# Minibinder design against a Sciaridae ricin B lectin domain-containing protein

The target was a ricin B lectin domain-containing protein from Sciaridae, possibly represented by a single domain.

Target sequence: MGFTHGGSFVIMSAFDGVVLDVKKQRKTDGAKVISWNYNAEPHQIWMASCENGGFRLTASHITDDIKVLEQPSGAVKCIIWQFHGGDHQLWNAFPVPSNPEVFFIQNVASGMAIRNMGRGNPLECSAFNEHDPNLQWRITPAHSM

Starting binder sequence: MIRTIEEALARLSPEKREKVERALRERGIDPKSKRRATILRDADGKLLFFFQTKEGRYAYVRL

Predicted structure:
Amino acid sequence: MGFTHGGSFVIMSAFDGVVLDVKKQRKTDGAKVISWNYNAEPHQIWMASCENGGFRLTASHITDDIKVLEQPSGAVKCIIWQFHGGDHQLWNAFPVPSNPEVFFIQNVASGMAIRNMGRGNPLECSAFNEHDPNLQWRITPAHSM
Amino acid sequence: MIRTIEEALARLSPEKREKVERALRERGIDPKSKRRATILRDADGKLLFFFQTKEGRYAYVRL
């Protein structure tokens, strides 16, 4: 199913089970987003909201602001940044053809997909490869974890 | 922006559009379908036309 409007999600790698995590629970613009072991904390939970052209993915540990997953222009690494609605802050999930239970997560601006670079490392947006499990994600409602 | 097969086809050169339309016809899919589609880049720098074949399922054509 992928993202649904108003849902909160854990985004878990099909390769090794690490999840999207805001490094050190930072709340500032430019904070890196990494792969990390699931620990059920709000900085690993992403609220999806449908926007024109894709979903914004809001970091749940920040309660007095809206900071979202972003691939900055010209960058391969992902950060959180104050929401402004640009295509670099919008994402779409697509089922993998050979395994529709997992998804590629495409940045609307770049067309590139989120890649797990290993536990503790910043995520990178990279070229599509259907058979690379590091590009494959389980998008799981947070309440079902 | 959410794209349909028709909208994504409109972004392609005539040659690439014809290639994708042929693949769609082989699968019985109308090029004017409201099914979702996107364009992805592979590791070789080639573009892929990625499209919904049925609920929850996708396929692609190398451009």

All structures and binding effects described here were computed rather than measured.

## 1. I2V

Binder I2, in the N-terminal loop, only grazed target G53. Shortening it to valine was expected to leave affinity about the same, so the starting design remained the baseline. V2 rested against target N92, apparently trading one minor contact for another.

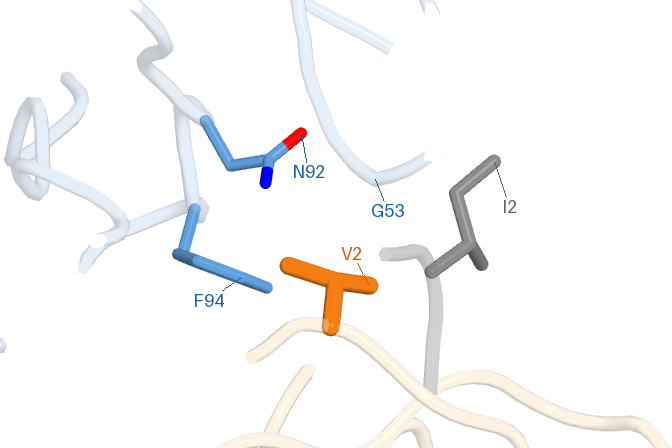
I2V near target G53, N92 and F94, with the old side chain in gray, the new one in orange and target residues in blue. The close-ups each come from a single predicted structure, whose polar contacts are dashed; the discussion ignores those that don't recur across predictions.

## 2. R36Y, R57W and Y58F

Binder loop residue R36 had no steady target contact. On the third strand, R57 lay against target P100, and Y58 against target F94 and P95. Together, the substitutions were expected to reduce affinity and were dropped. The variant could not be placed reliably, and no single change could be blamed.

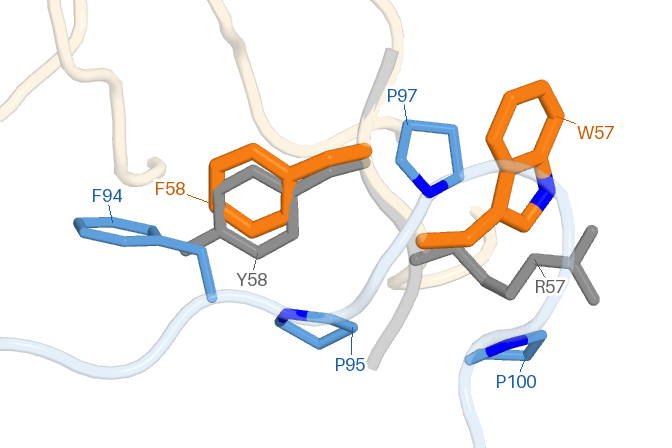
Y58F and R57W, overlaid on the earlier design's pose, with target F94, P95, P97 and P100.

## 3. F50V

Binder F50, on the second strand, contacted target F94, P97, F104 and F128. Expected affinity fell with valine, and the baseline was kept. The binding pose became uncertain, probably because valine was too short to span this hydrophobic patch.

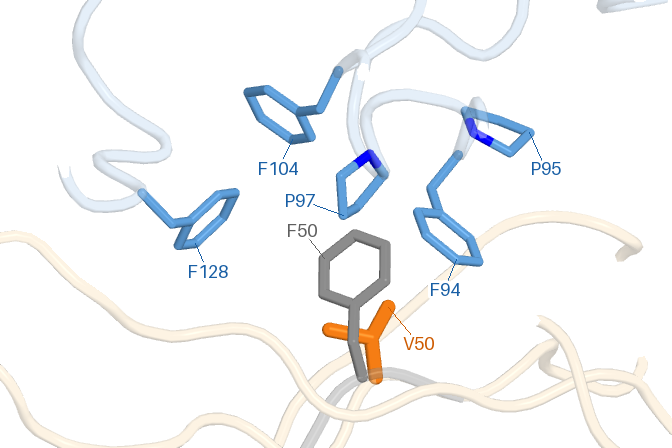
F50V among target F94, P95, P97, F104 and F128.

## 4. R57G

This design removed the binder side chain that leaned on target P100. It was expected to reduce affinity and was set aside. No dependable pose emerged. Glycine offers nothing to pack against proline and may also have loosened the third strand.

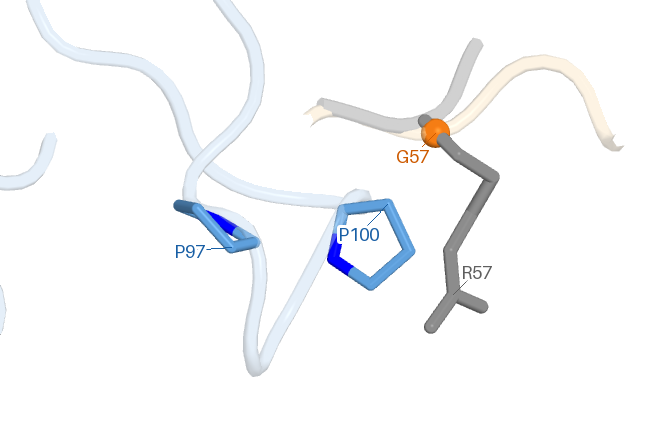
R57G beside target P97 and P100.

## 5. L40F

On the binder's first strand, L40 touched target Q106 and F128. Phenylalanine was expected to enhance affinity greatly, and this design became the baseline. F40 kept both contacts and also reached target F104. Its larger, flat ring probably filled the space beside the target's aromatic residues better than leucine had.

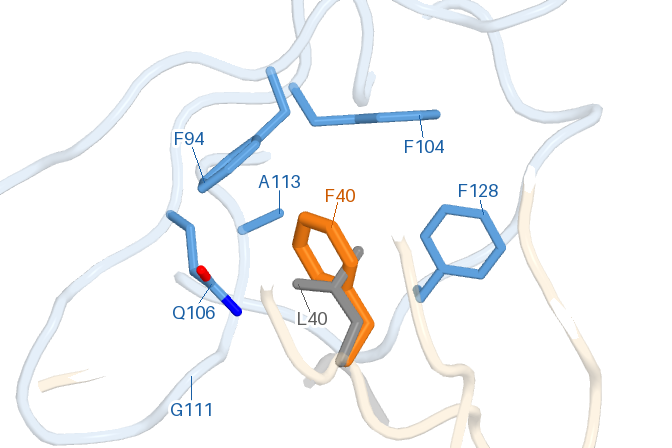
L40F with target F94, F104, Q106, G111, A113 and F128.

## 6. L48Y

Binder L48, on the second strand, sat against target F128. A large reduction in affinity was expected from tyrosine, which was not kept. The complex had no clear arrangement, but a bulky ring with a polar tip may have fitted poorly where a compact aliphatic group had been.

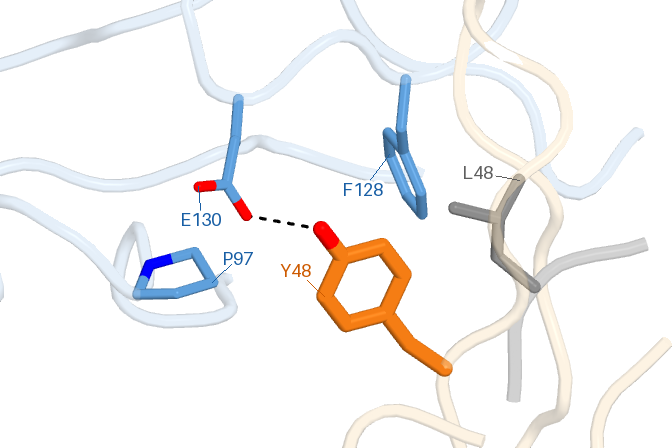
L48Y near target P97, F128 and E130.

## 7. K32R, F40L and R57G

Binder loop residue K32 made no lasting target contact, F40 touched target F104, Q106 and F128, and R57 touched target P100. The combination was expected to reduce affinity sharply, leaving the baseline in place. Its pose was unresolved. Leucine at 40 and glycine at 57 had each been unfavorable in earlier comparisons, so the loss required no contribution from K32R.

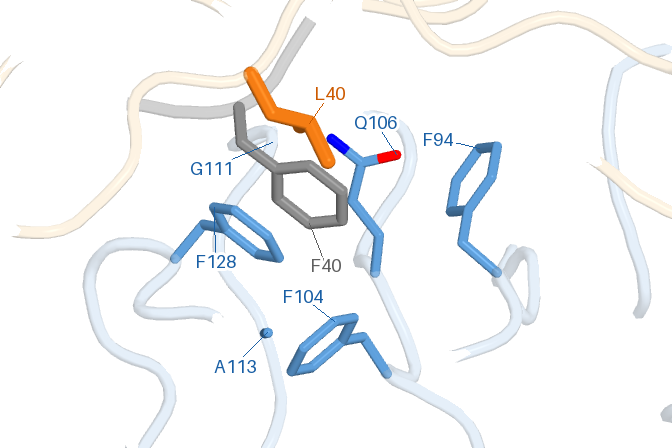
F40L with target F94, F104, Q106, G111, A113 and F128.

## 8. T38F, F40L and F50Y

Binder T38, on the first strand, contacted target F94 and Q106 and hydrogen-bonded to the latter. Binder F40 and F50 both touched target F104 and F128, with F40 also reaching Q106 and F50 reaching P97. Expected affinity dropped steeply, and the design was discarded. No trustworthy pose was found. Losing the ring at 40 and the hydroxyl at 38 were plausible causes, though the three effects could not be separated.

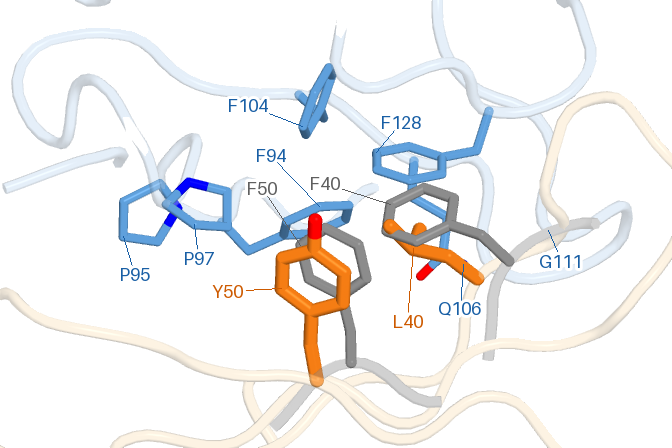
F40L and F50Y with target F94, P95, P97, F104, Q106, G111 and F128.

## 9. R36F

In the current baseline, binder R36 hydrogen-bonded to the backbone of target A93 and lay against F94. Phenylalanine was expected to reduce affinity severely, so arginine stayed. The variant's placement was uncertain. A phenyl ring cannot donate that hydrogen bond, which may explain the loss.

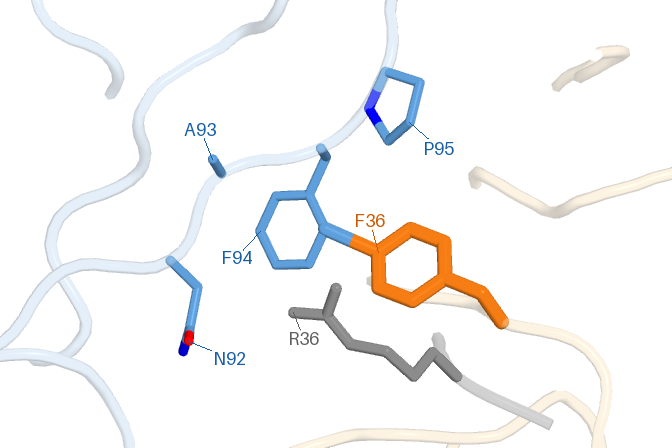
R36F beside target N92, A93, F94 and P95.

## 10. A37E

Binder A37, on the first strand, had no consistent contact with the target. Glutamate was expected to reduce affinity greatly and was rejected. The design lacked a reliable pose, and the contacts did not explain why. A larger, charged side chain may have disturbed the binder's own fold.

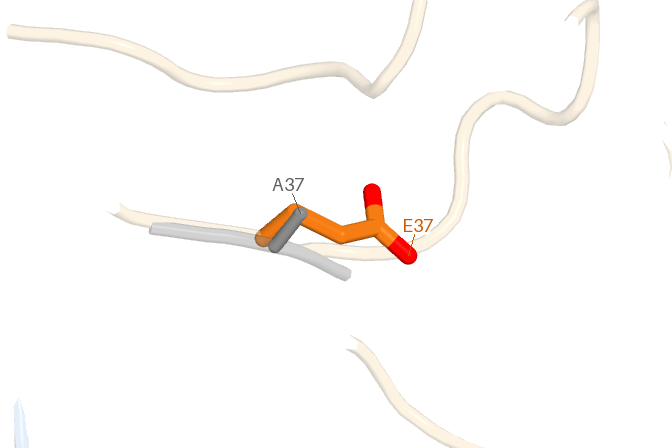
A37E, with no target residue close enough to be drawn.

## 11. Y60N

Binder Y60, on the third strand, packed against target P97, F128 and E130 and hydrogen-bonded to E130. With asparagine, affinity was expected to fall substantially, and the baseline stood. N60 kept a hydrogen bond to E130 but lost the packing, suggesting that the ring supplied much of tyrosine's value.

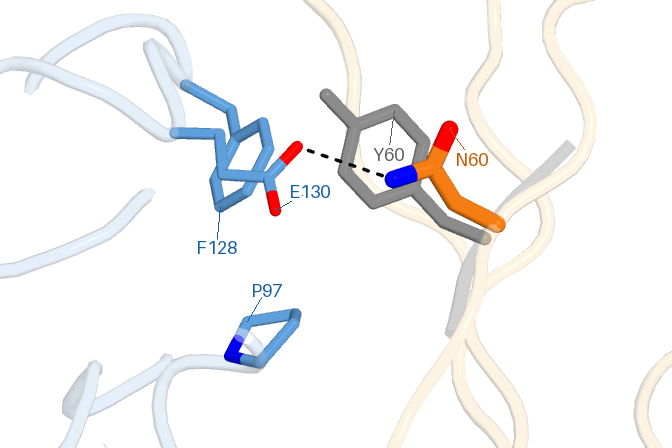
Y60N with target P97, F128 and E130.

## 12. T38N

Binder T38 touched target F94 and formed a hydrogen bond with Q106. Asparagine was expected to reduce affinity markedly and was not adopted. No well-defined pose remained. Although asparagine can form hydrogen bonds, it lacks threonine's methyl group and strand-favoring branched shape, either of which may have mattered.

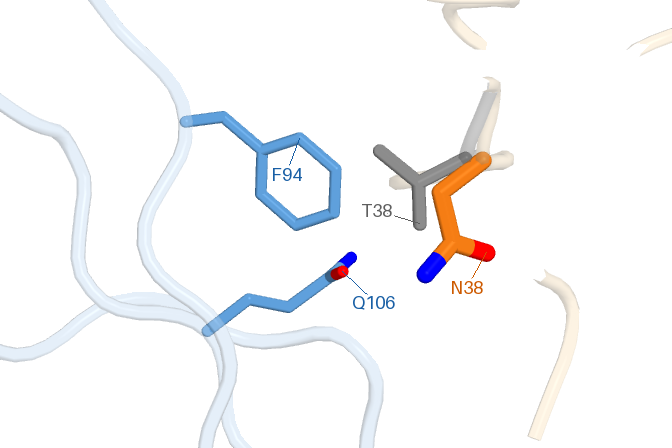
T38N, overlaid on the earlier design's pose, with target F94 and Q106.

## 13. R3H

Binder R3, in the N-terminal loop, did not engage the target steadily in this baseline. Histidine brought no appreciable change in expected affinity, so R3 was retained. H3 made no steady contact either, consistent with a peripheral position.

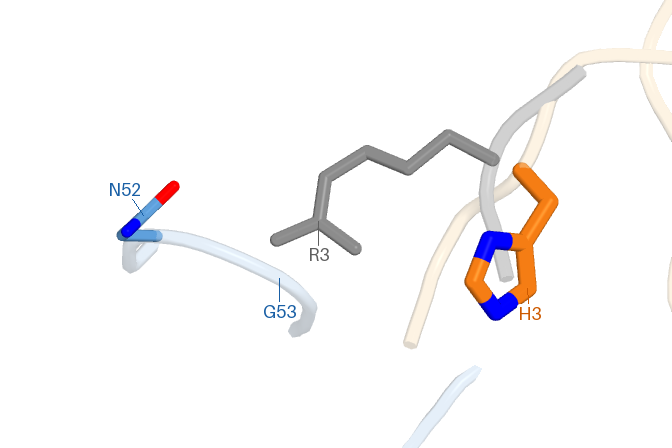
R3H near target N52 and G53.

## 14. I39L

Binder I39, on the first strand, hydrogen-bonded to target Q106 through its backbone. Leucine was expected to enhance affinity and entered the baseline. L39 made the same bond and no new contact, so the interface did not account for the gain. Better packing within the binder was one possibility.

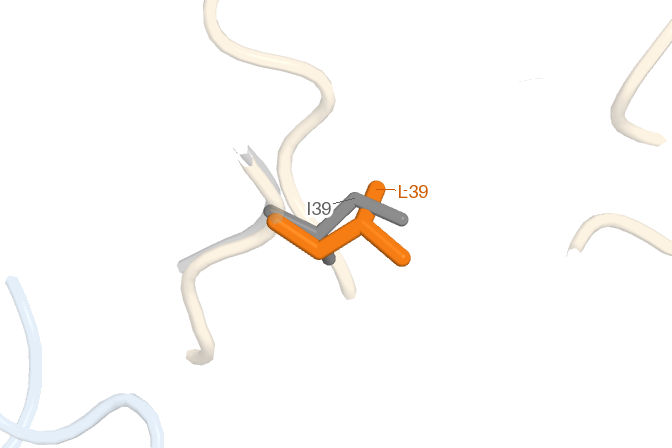
I39L, with no target residue near enough to be shown.

## 15. M1I, L48I and F50Y

Binder M1 touched target G53 and V108, L48 touched target F128, and F50 covered target F94, P97, F104 and F128. The three substitutions together were expected to enhance affinity, and all were carried forward. I1 contacted target N52 and G53, while I48 stayed on F128. Y50 preserved the ring contacts and added a hydrogen bond to the backbone of target P95. This design alone could not show which change helped.

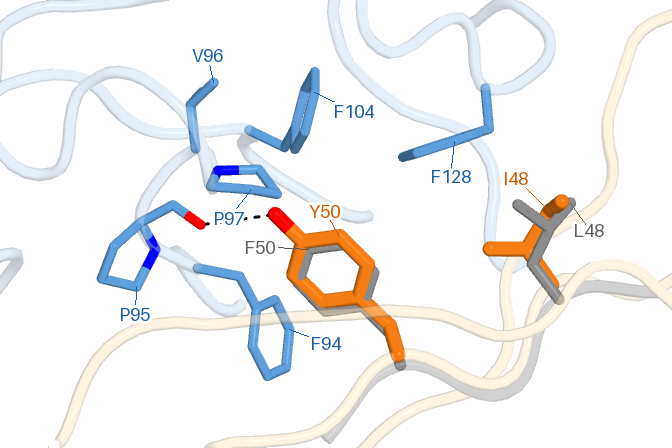
F50Y and L48I with target F94, P95, V96, P97, F104 and F128.

## 16. Y50F

This reversion removed the hydroxyl of binder Y50, which bonded to the target's P95 backbone while the ring packed against F94, P97, F104 and F128. Affinity was expected to be essentially unchanged, and Y50 stayed. F50 kept all the packing without the hydrogen bond. The ring therefore seemed to be what counted, and the previous gain more likely came from M1I, L48I or both.

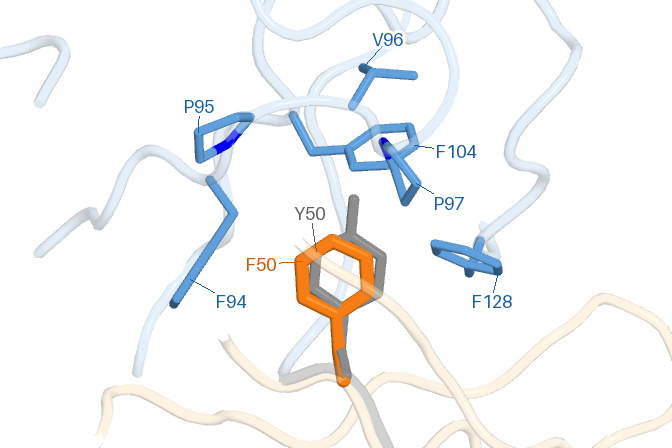
Y50F with target F94, P95, V96, P97, F104 and F128.

## 17. R41M

Binder R41, on the first strand, formed a backbone-to-backbone hydrogen bond with target F128. Methionine was expected neither to enhance nor to reduce affinity noticeably, and the baseline was unchanged. M41 made the same bond, which probably explained the tolerance for a different side chain.

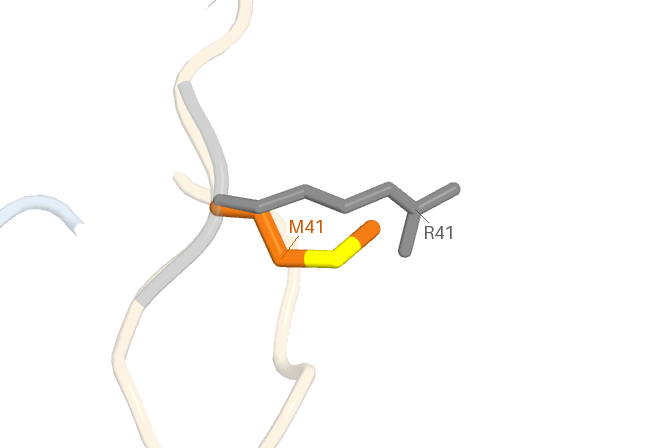
R41M, with no target residue close enough to appear.

## 18. L39M, F40W and Y60E

Binder L39 bonded to target Q106 through its backbone, and F40 touched target F104, Q106 and F128. Binder Y60 packed against target P97, F128 and E130, also hydrogen-bonding to E130. This set was expected to reduce affinity heavily and was dropped.

M39 kept the backbone bond, and W40 added contacts with target G111 and A113. E60 lost the hydrogen bond and the packing on P97 and F128, and placed a negative charge beside target E130. Given the Y60N result, Y60E was the likeliest cause, although none of these substitutions was tested alone.

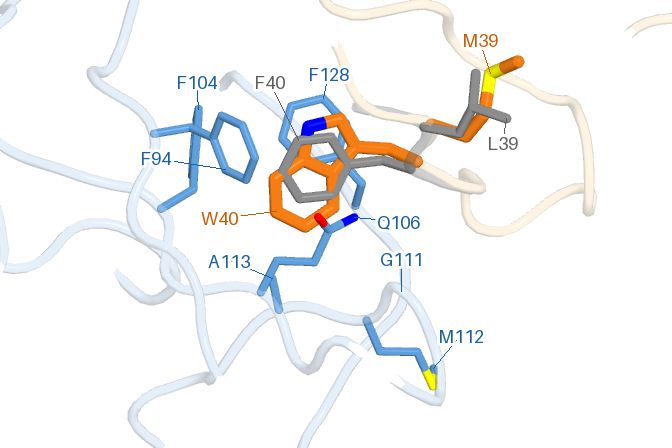
F40W and L39M with target F94, F104, Q106, G111, M112, A113 and F128.

## Final design and target preferences

Design 15 was the best overall, carrying M1I, I39L, L40F, L48I and F50Y. It had a confidently modelled interface and was expected to bind far more strongly than the starting design.

Final binder sequence: IIRTIEEALARLSPEKREKVERALRERGIDPKSKRRATLFRDADGKLIFYFQTKEGRYAYVRL

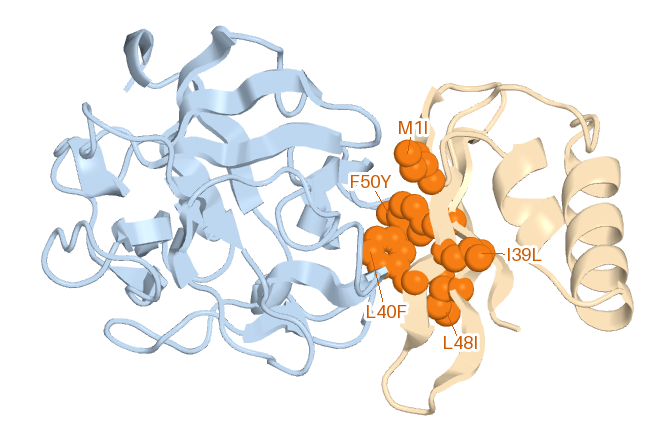
The final complex, with the target in pale blue, the binder in pale orange and side chains that differ from the start as orange spheres.

The predictions favored aromatic coverage of the target patch formed by F94, P97, F104 and F128. On the binder, this meant phenylalanine at 40, phenylalanine or tyrosine at 50, and tyrosine at 60, with an aliphatic isoleucine or leucine at 48. Binder Y58 also contacted target F94 and P95 but was never varied alone.

Around that patch, the predictions favored binder T38 against target Q106, R36 against the A93 backbone, and R57 beside P97 and P100. Binder positions 39 and 41 bonded through their backbones, with leucine preferred over isoleucine at 39 and either arginine or methionine accepted at 41. Positions 2 and 3 tolerated the changes tried.

The predictions argued against smaller side chains at binder positions 40, 50, 57 and 60, and against phenylalanine at 36, glutamate at 37, asparagine at 38 and tyrosine at 48. A negative charge next to target E130 also appeared best avoided.